Client: The target is a bacterial HTH marR-type domain-containing protein: MLHKTGTRALDDYEITTQQWAVLGALTRPAFAEGVAVGDLAAFLLVTRQNLAGVLQRLEAMDYVERTVDANDNRSRLIRLTPKGRSLWDANMRPVIADYYDAALAGFSTEDRIHMIHYLDKMLTNFKALDPEASARHEEEVRAAAPAPTPRVRRVPSPRR

The starting minibinder is: SNLGIIIPFISSLIFHLLISVAKQMVKDGKSDEEVKAVVELALQYEPGAVDPDEFLKEEKRKLQ

Co-folded model of the target and the binder:
């Protein structure tokens, strides 16, 4: 649920919650070069018909574009334009950070470090259960980033 | 599978927790190098989400 101030900022851009969800999905590294409409609809858990209407509005505003799939010239891929990327980075990324700040209210820094440690152990266990899903996620992570910089592979240990 | 959704979700949550810790470190007067190390750790979970130098610049600006 958006803060009232954050909701007003989004209203000023005339961008619906559904349109923001589409833009957010398209920021994923796996979708950086484009994604088929069907795959995007499946990812968002919406019908192709609903997605098509949302995409038409976003395309008219120049926030998304359609490109020809290099592997299938009959297929169209959807991707963010530079304008759409800038809109997301300037407006939605800070709103998301504010939501996390609000959700974490009342947790000390030490609490948060403990949560990181527990969640990282859980993440490791989930990756071991499904190596295919783990490999796909790591491909997405590598596709988004230059070479990793930190040599530390573990989250900080909780103080307790 | 459900894990194809769960794994990226947990990774993103860890990213935001680490960023919140880095923000507090700036408020606490920790060195630039210490803060950037935590931001770089966060980027292992969500690469490209933030530039460590711009992060420091912005968080320090908020203290002024």
């Amino acid at each position: 649920m958006l803060h009232k101030t954050g909701t007003r900022a989004l209203d000023d851009y005339e961008i619906t919650t559904q349109q923001w969800a589409v833009l957010g999905a398209l920021t994923r590294p796996a979708f950086a070069e484009g994604v088929a409409v069907g795959d995007l609809a499946a990812f968002l858990l919406v019908t192709r018909q609903n997605l098509a209407g949302v995409l038409q509005r976003l395309e008219a505003m120049d926030y998304v574009e359609r490109t020809v799939d290099a592997n299938d010239n009959r297929s169209r891929l959807i991707r963010l334009t530079p304008k759409g990327r800038s809109l997301w980075d300037a407006n939605m990324r800070p709103v998301i950070a504010d939501y996390y700040d609000a959700a974490l209210a009342g947790f000390s820094t030490e609490d948060r470090i403990h949560m990181i440690h527990y969640l990282d152990k859980m993440l490791t266990n989930f990756k071991a259960l499904d190596p295919e899903a783990s490999a796909r996620h790591e491909e997405e992570v590598r596709a988004a980033a230059p070479a990793p910089t930190p040599r530390v592979r573990r989250v900080p240990s909780p103080r307790r | 599978s459900n894990l194809g959704i769960i794994i990226p979700f947990i990774s993103s949550l860890i990213f935001h927790l680490l960023i919140s810790v880095a923000k507090q470190m700036v408020k606490d007067g920790k060195s630039d190098e210490e803060v950037k190390a935590v931001v770089e750790l966060a980027l292992q979970y969500e690469p490209g989400a933030v530039d460590p130098d711009e992060f420091l610049k912005e968080e320090k600006r908020k203290l002024q």

Consultant: Every structure and binding outcome here is predicted from models of the target and binder together, not measured.

Client: The first candidate is L18G/S20V. The binder's L18 rests on target I116, and S20 hydrogen-bonds to target R112. Hypothetically, would these swaps make binding worse or better?

Consultant: Neither, by prediction, so the starting design remains the current lead. G18 only grazes I116, and V20 leans on R112 without the hydrogen bond. Binder H16 gains contacts with target A97 and D101, which may offset those losses.

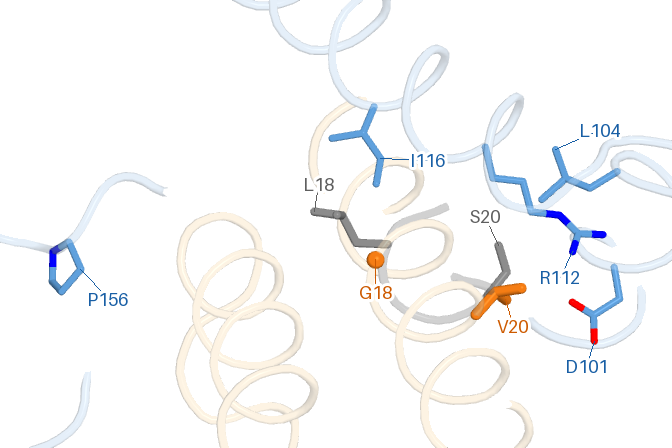
L18G/S20V near target R112 and I116, with old side chains in gray, new ones in orange and target residues in blue. Only one of the repeated predictions is pictured each time, with dashes for its possible hydrogen bonds; the text follows the consensus of the predictions, so the two can differ.

Client: In I6Y/I14P/Y45F, I6 touches target F126, I14 touches L119 and D120, and Y45 hydrogen-bonds to D120 beside L123. Weaker or stronger?

Consultant: Far weaker in the prediction, with no reliable placement of the binder. Proline probably disrupts its first helix, and phenylalanine lacks the hydroxyl for D120, but the effects can't be separated.

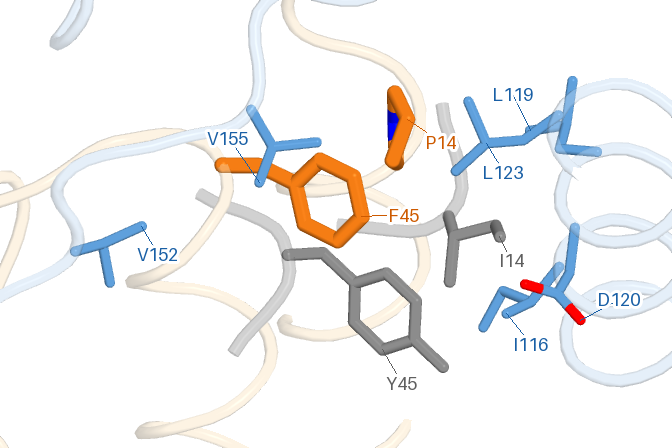
I14P and Y45F near target L119, D120 and L123.

Client: The binder's L17 nestles among target L104, R112, M115 and I116. Real talk, is L17R bad news for binding?

Consultant: Yes, predicted binding suffers badly, and no convincing complex emerges. The likely reason is that arginine pushes a positive charge into a largely greasy pocket, next to the already positive R112.

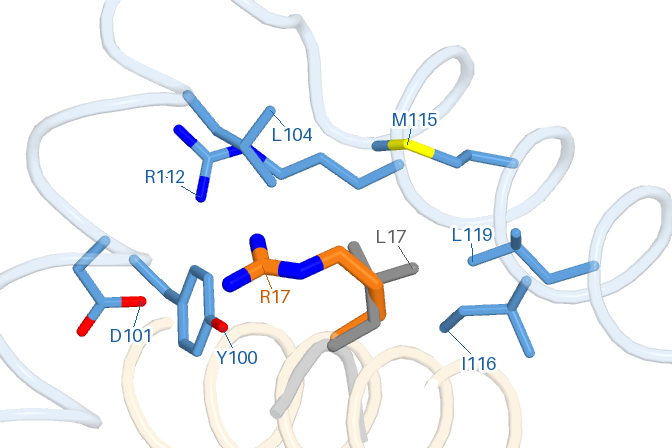
L17R amid target L104, R112, M115 and I116.

Client: Could I7L/S11R weaken the interaction? I7 touches target L123, F126, K127, A133 and H137, and S11 hydrogen-bonds to H137.

Consultant: Unlikely; predicted binding stays similar, and the current lead stands. L7 keeps L123 and F126, while R11 lies against L123, near the like charge of K127. The contacts with H137 seem dispensable.

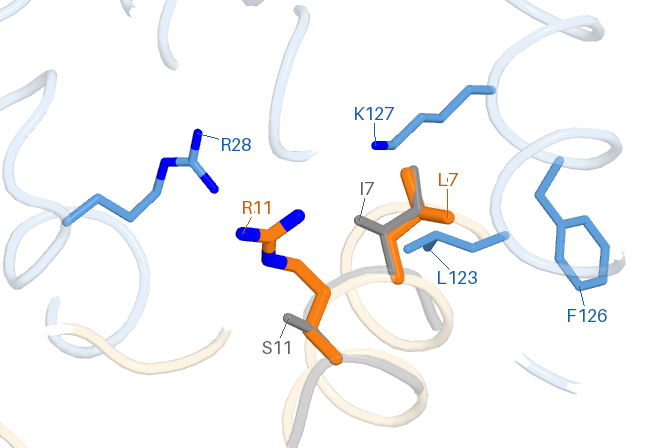
I7L/S11R near target L123, F126 and K127, with the old binder laid onto the new pose.

Client: Take I7S/I10L/V21W. I7 lies against the patch around target L123 and F126, I10 touches both of those and L119, and V21 meets T109. Would binding hypothetically be worse or better?

Consultant: Worse, the model says, and the binder repositions. S7 hardly reaches L123 and F126, L10 trades L119 for M122, and W21 meets I113. Losing hydrophobic bulk at position 7 is a plausible cause, though no swap is isolated.

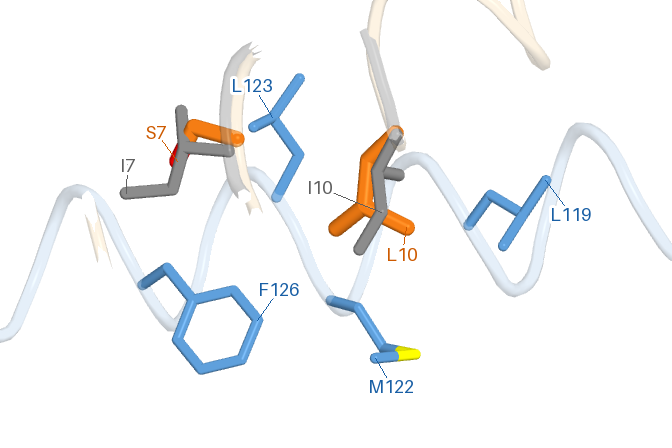
I7S and I10L near target L119, M122, L123 and F126, with the old binder laid onto the new pose.

Client: Q44, on the binder's second helix, hydrogen-bonds to the backbone of target P150 and V152. Weaker or stronger with Q44R?

Consultant: Neither, as modelled, so it isn't kept. The binder moves and R44 just brushes target V141. Those hydrogen bonds to the target's tail apparently add little.

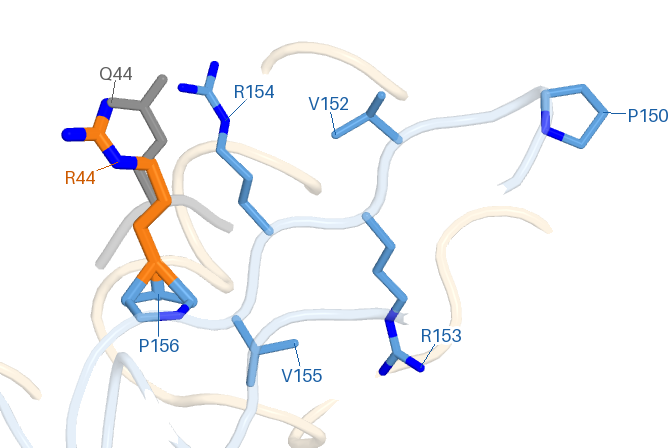
Q44R near target P150, V152 and R153.

Client: I14 sits against target L119 and D120. Is I14F bad news?

Consultant: Yes, predicted binding suffers. F14 reaches I116, L119 and L123, but the binder shifts, and its L3 and I6 lose target F126. The ring may be too bulky to let the helix seat as before.

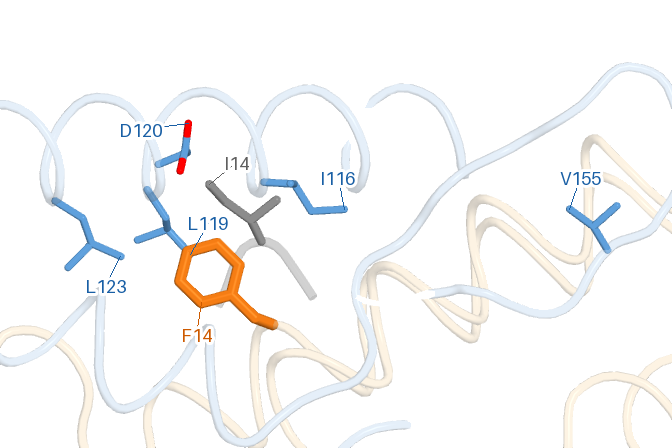
I14F near target I116, L119, D120 and L123.

Client: Could L17Y/Y45F weaken things? L17 fills the pocket by target L104 and M115, and Y45 meets D120 and L123.

Consultant: Yes, it likely weakens binding a great deal. Y17 touches L104, M115, I116 and L119 but loses R112, while F45 keeps L123 without the D120 hydrogen bond. Either a crowded pocket or that missing polar partner could be responsible.

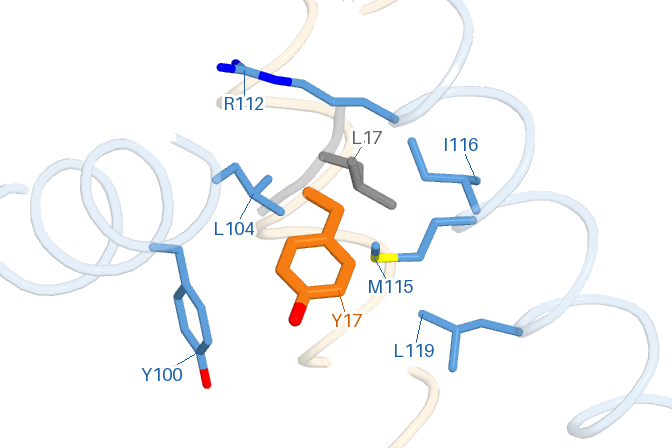
L17Y amid target L104, R112, M115, I116 and L119.

Client: For I10P/L13A/Q44M, I10 touches target L119, L123 and F126, L13 touches Y100 and L119, and Q44 bonds to the tail's backbone. Would you expect worse binding or better?

Consultant: Far worse, with no dependable arrangement predicted. Proline may distort the helix, and alanine removes hydrophobic surface. Since position 44 tolerates arginine, I suspect those two more than the methionine.

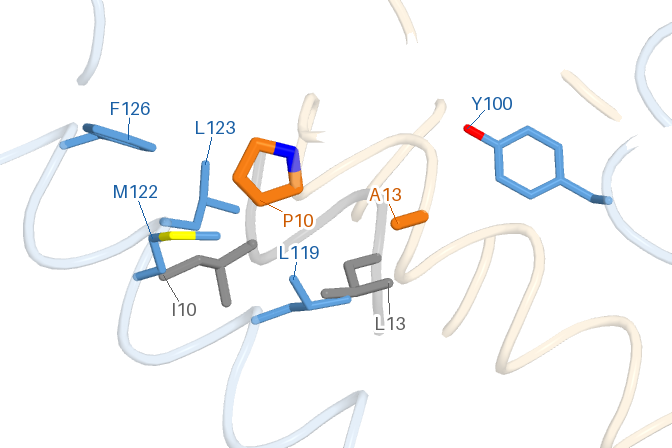
I10P and L13A near target Y100, L119, L123 and F126.

Client: L3 touches target F126, L129 and D130, and L41 touches P156. Weaker or stronger with L3Q/L41F?

Consultant: Neither, by prediction, and the current lead stays. Q3 retains only D130, F41 finds no lasting partner, and binder I5 picks up target F43. Both swapped positions look peripheral.

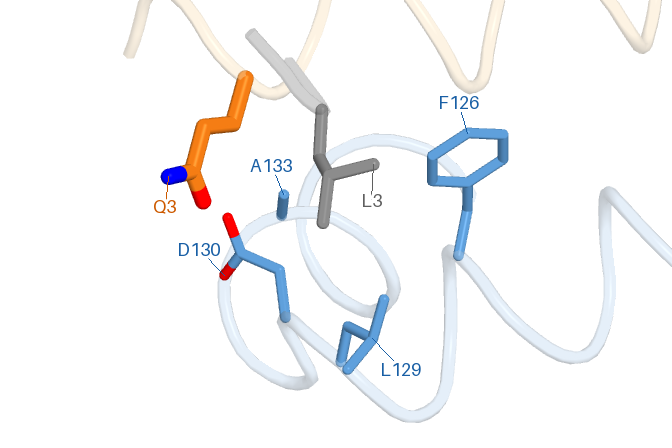
L3Q near target F126, L129 and D130.

Client: Is L41M alone bad news, given the leucine's contact with target P156?

Consultant: No, the prediction is neutral, so it isn't adopted. M41 makes no consistent target contact either, again suggesting that P156 offers little grip.

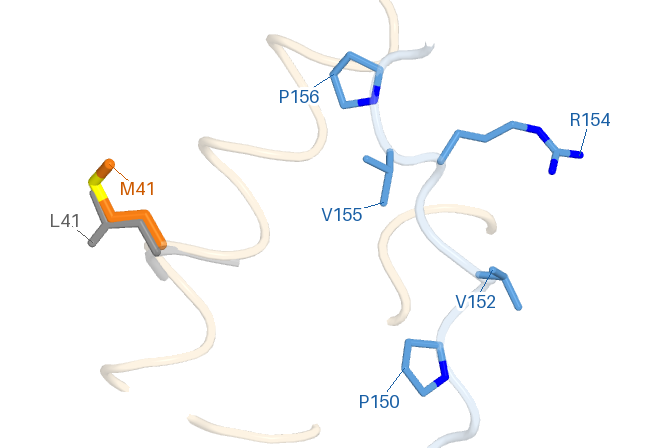
L41M near target V155 and P156.

Client: S11 hydrogen-bonds to target H137. Could S11M weaken the interaction?

Consultant: Unlikely; modelled binding stays similar, leaving the starting design in place. M11 settles against L123, the binder shifts, and its P47 loses target A144. As with arginine, a long side chain touching L123 may make up for the hydrogen bond.

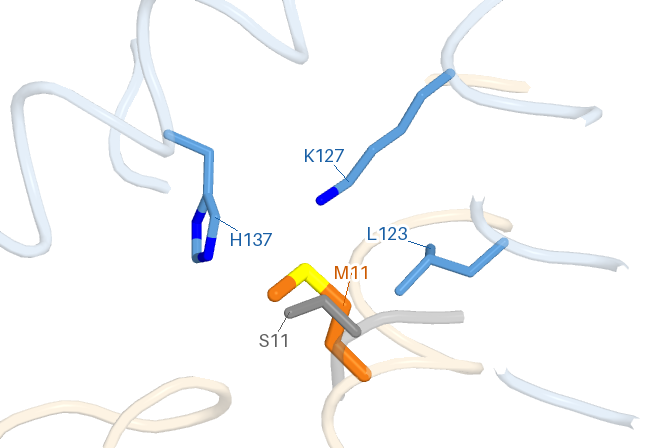
S11M near target L123, K127 and H137.

Client: On the first helix, H16 touches target Y100 and L18 touches I116. Hypothetically, would H16Y/L18Y make binding worse or better?

Consultant: Better, by prediction, and this becomes the current lead. Y16 spreads across I96, A97 and Y100, Y18 keeps I116, and binder A49 now nestles against target R93. The larger ring at 16 plausibly covers more hydrophobic surface, although Y18 may share the credit.

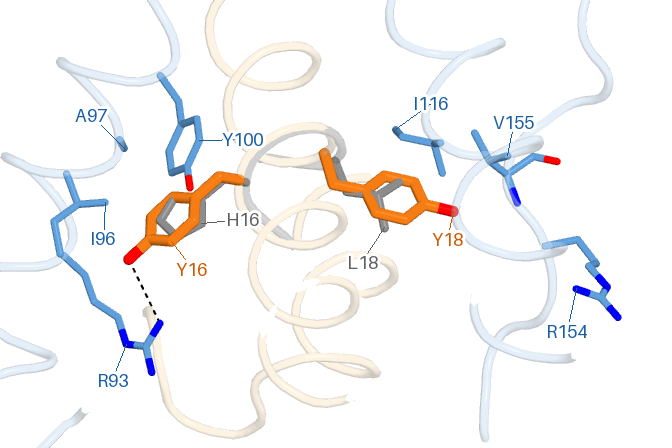
H16Y/L18Y near target I96, A97, Y100 and I116.

Client: In that design, Y45 hydrogen-bonds to target D120. Weaker or stronger with Y45R?

Consultant: Neither, as computed, so the current lead keeps its tyrosine. R45 forms a salt bridge with D120, and binder V21 gains target I113. One polar partner for the aspartate seems to substitute for another.

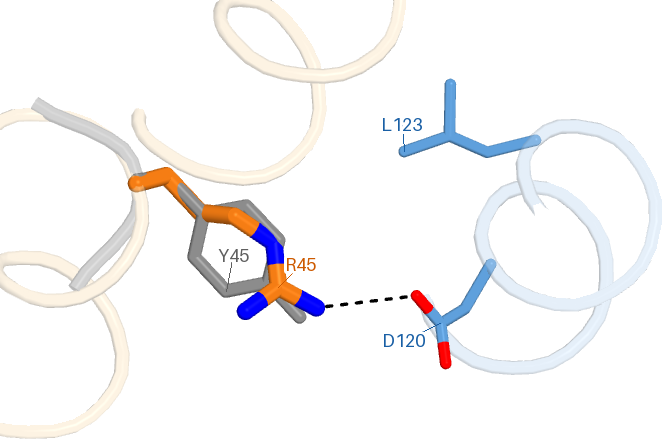
Y45R near target D120 and L123.

Client: What about P8H/F9L/Y45R? P8 grazes target H137, F9 grazes Y100, and Y45 bonds to D120. Is that bad news?

Consultant: No, good news: predicted binding rises, and all three swaps enter the current lead. R45 bridges to D120 and makes a backbone hydrogen bond with target R28. H8 has no steady partner, and L9 skims target T17. The binder resettles, gaining target L45 through I7 while its tip leaves D130. Y45R alone is neutral, so the gain probably involves the other swaps; removing proline may relax the helix.

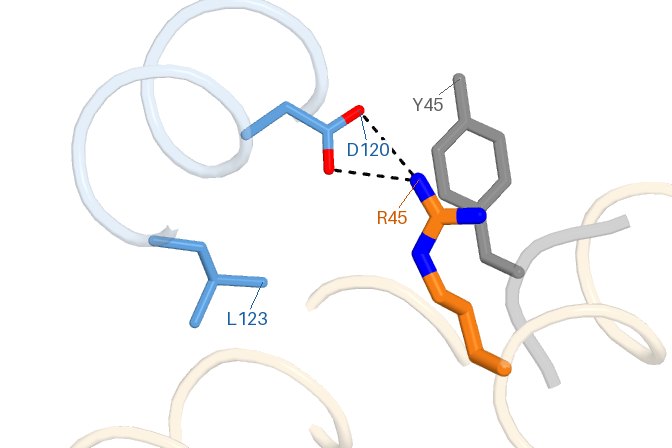
Y45R near target D120 and L123.

Client: A49, in a binder loop, makes a backbone hydrogen bond with target R93. Could A49Q weaken the interaction?

Consultant: Unlikely; it is predicted to strengthen it, giving a new current lead. Q49 keeps that bond, hydrogen-bonds to target T27 and W88, and rests against W88. Glutamine's length and amide apparently reach partners that alanine can't. Binder I5 and L9 also settle on target T17, and H8 on W20.

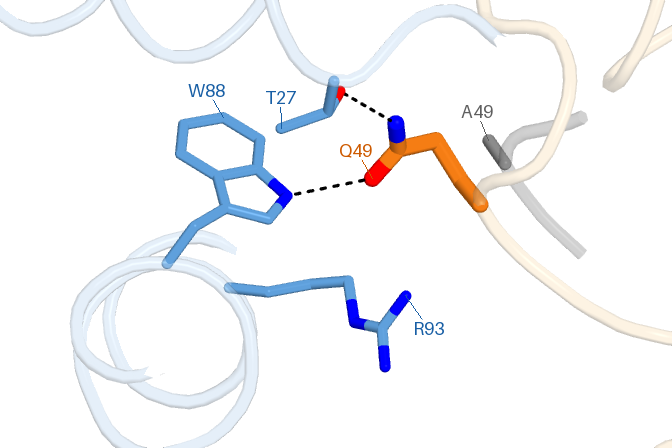
A49Q near target T27, W88 and R93.

Client: Y16 covers target I96, A97 and Y100. Would Y16D hypothetically be worse or better?

Consultant: Worse in the model, so tyrosine stays. D16 holds only Y100, which binder S12 now loses. A short, charged side chain probably covers this hydrophobic patch poorly, consistent with tyrosine contributing to the earlier gain.

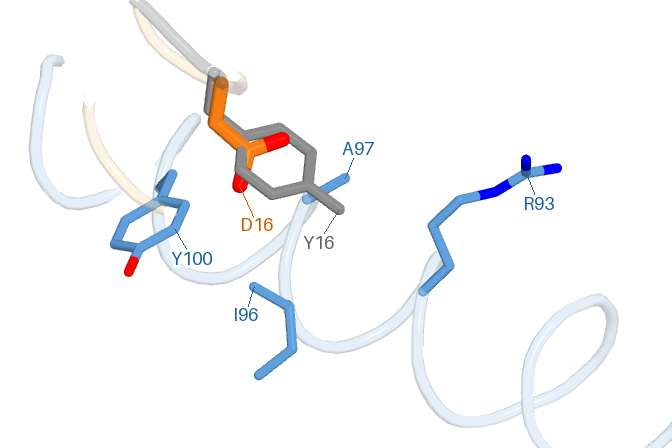
Y16D near target I96, A97 and Y100.

Client: In the current lead, S11 brushes target L123, and the loop residue P47 touches R28 and P146. Weaker or stronger with S11A/P47A?

Consultant: Far weaker, by prediction. A11 skims L123 and H137, while A47 moves to E140 and V141. The binder shifts, its first helix losing contacts with target T17, W20 and L45. Position 11 tolerates other swaps in the starting design, so I suspect the loop needs proline's rigidity, but P47A isn't isolated.

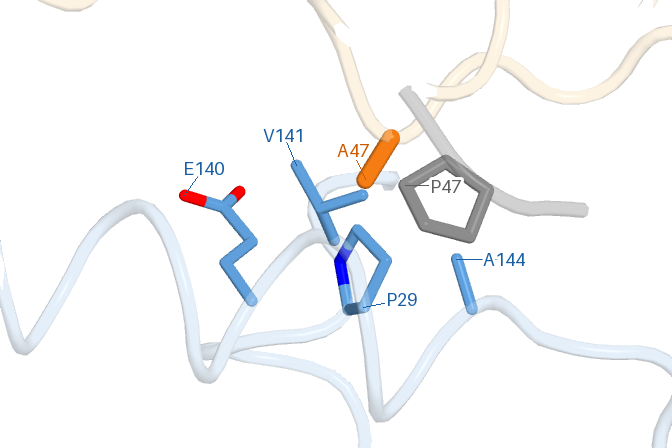
P47A near target P29, E140, V141 and A144, with the old binder laid onto the new pose.

Client: Which design is best overall?

Consultant: The one carrying P8H/F9L/H16Y/L18Y/Y45R/A49Q, with a confidently modelled interface and far better predicted binding than the start: SNLGIIIHLISSLIFYLYISVAKQMVKDGKSDEEVKAVVELALQREPGQVDPDEFLKEEKRKLQ

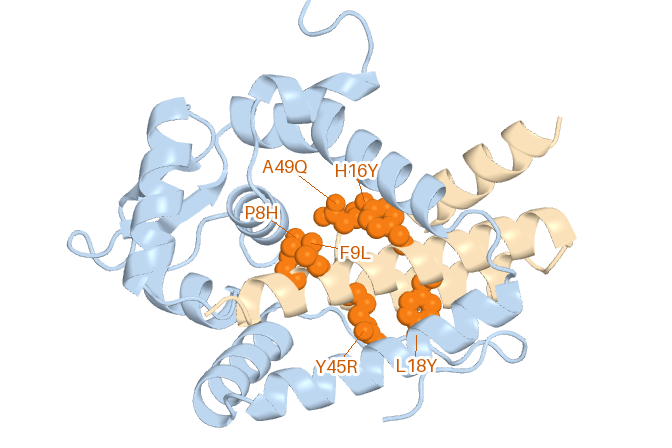
The whole final complex, with the target in pale blue, the binder in pale orange and side chains that differ from the start as orange spheres.

Client: So what does this target want from a binder?

Consultant: The predictions favor an unbroken helix with an aliphatic face. Binder I6, I7, I10, L13 and I14 line the target surface formed by Y100, L119, L123 and F126, while L17 fills the pocket by L104, M115 and I116. Position 16 favors a broad aromatic side chain over target I96, A97 and Y100.

Beyond that helix, they favor tyrosine or arginine at binder position 45 to partner target D120, glutamine at 49 to reach T27 and W88, and probably proline at 47. Binder positions 3, 18, 20, 41 and 44 look forgiving, and 11 accepts long side chains.

They argue against charged swaps such as L17R and Y16D, and against phenylalanine at 14. With less certainty, because the swaps come in groups, they also disfavor proline at 10 or 14, small residues at 7 or 13, tyrosine at 17 and phenylalanine at 45.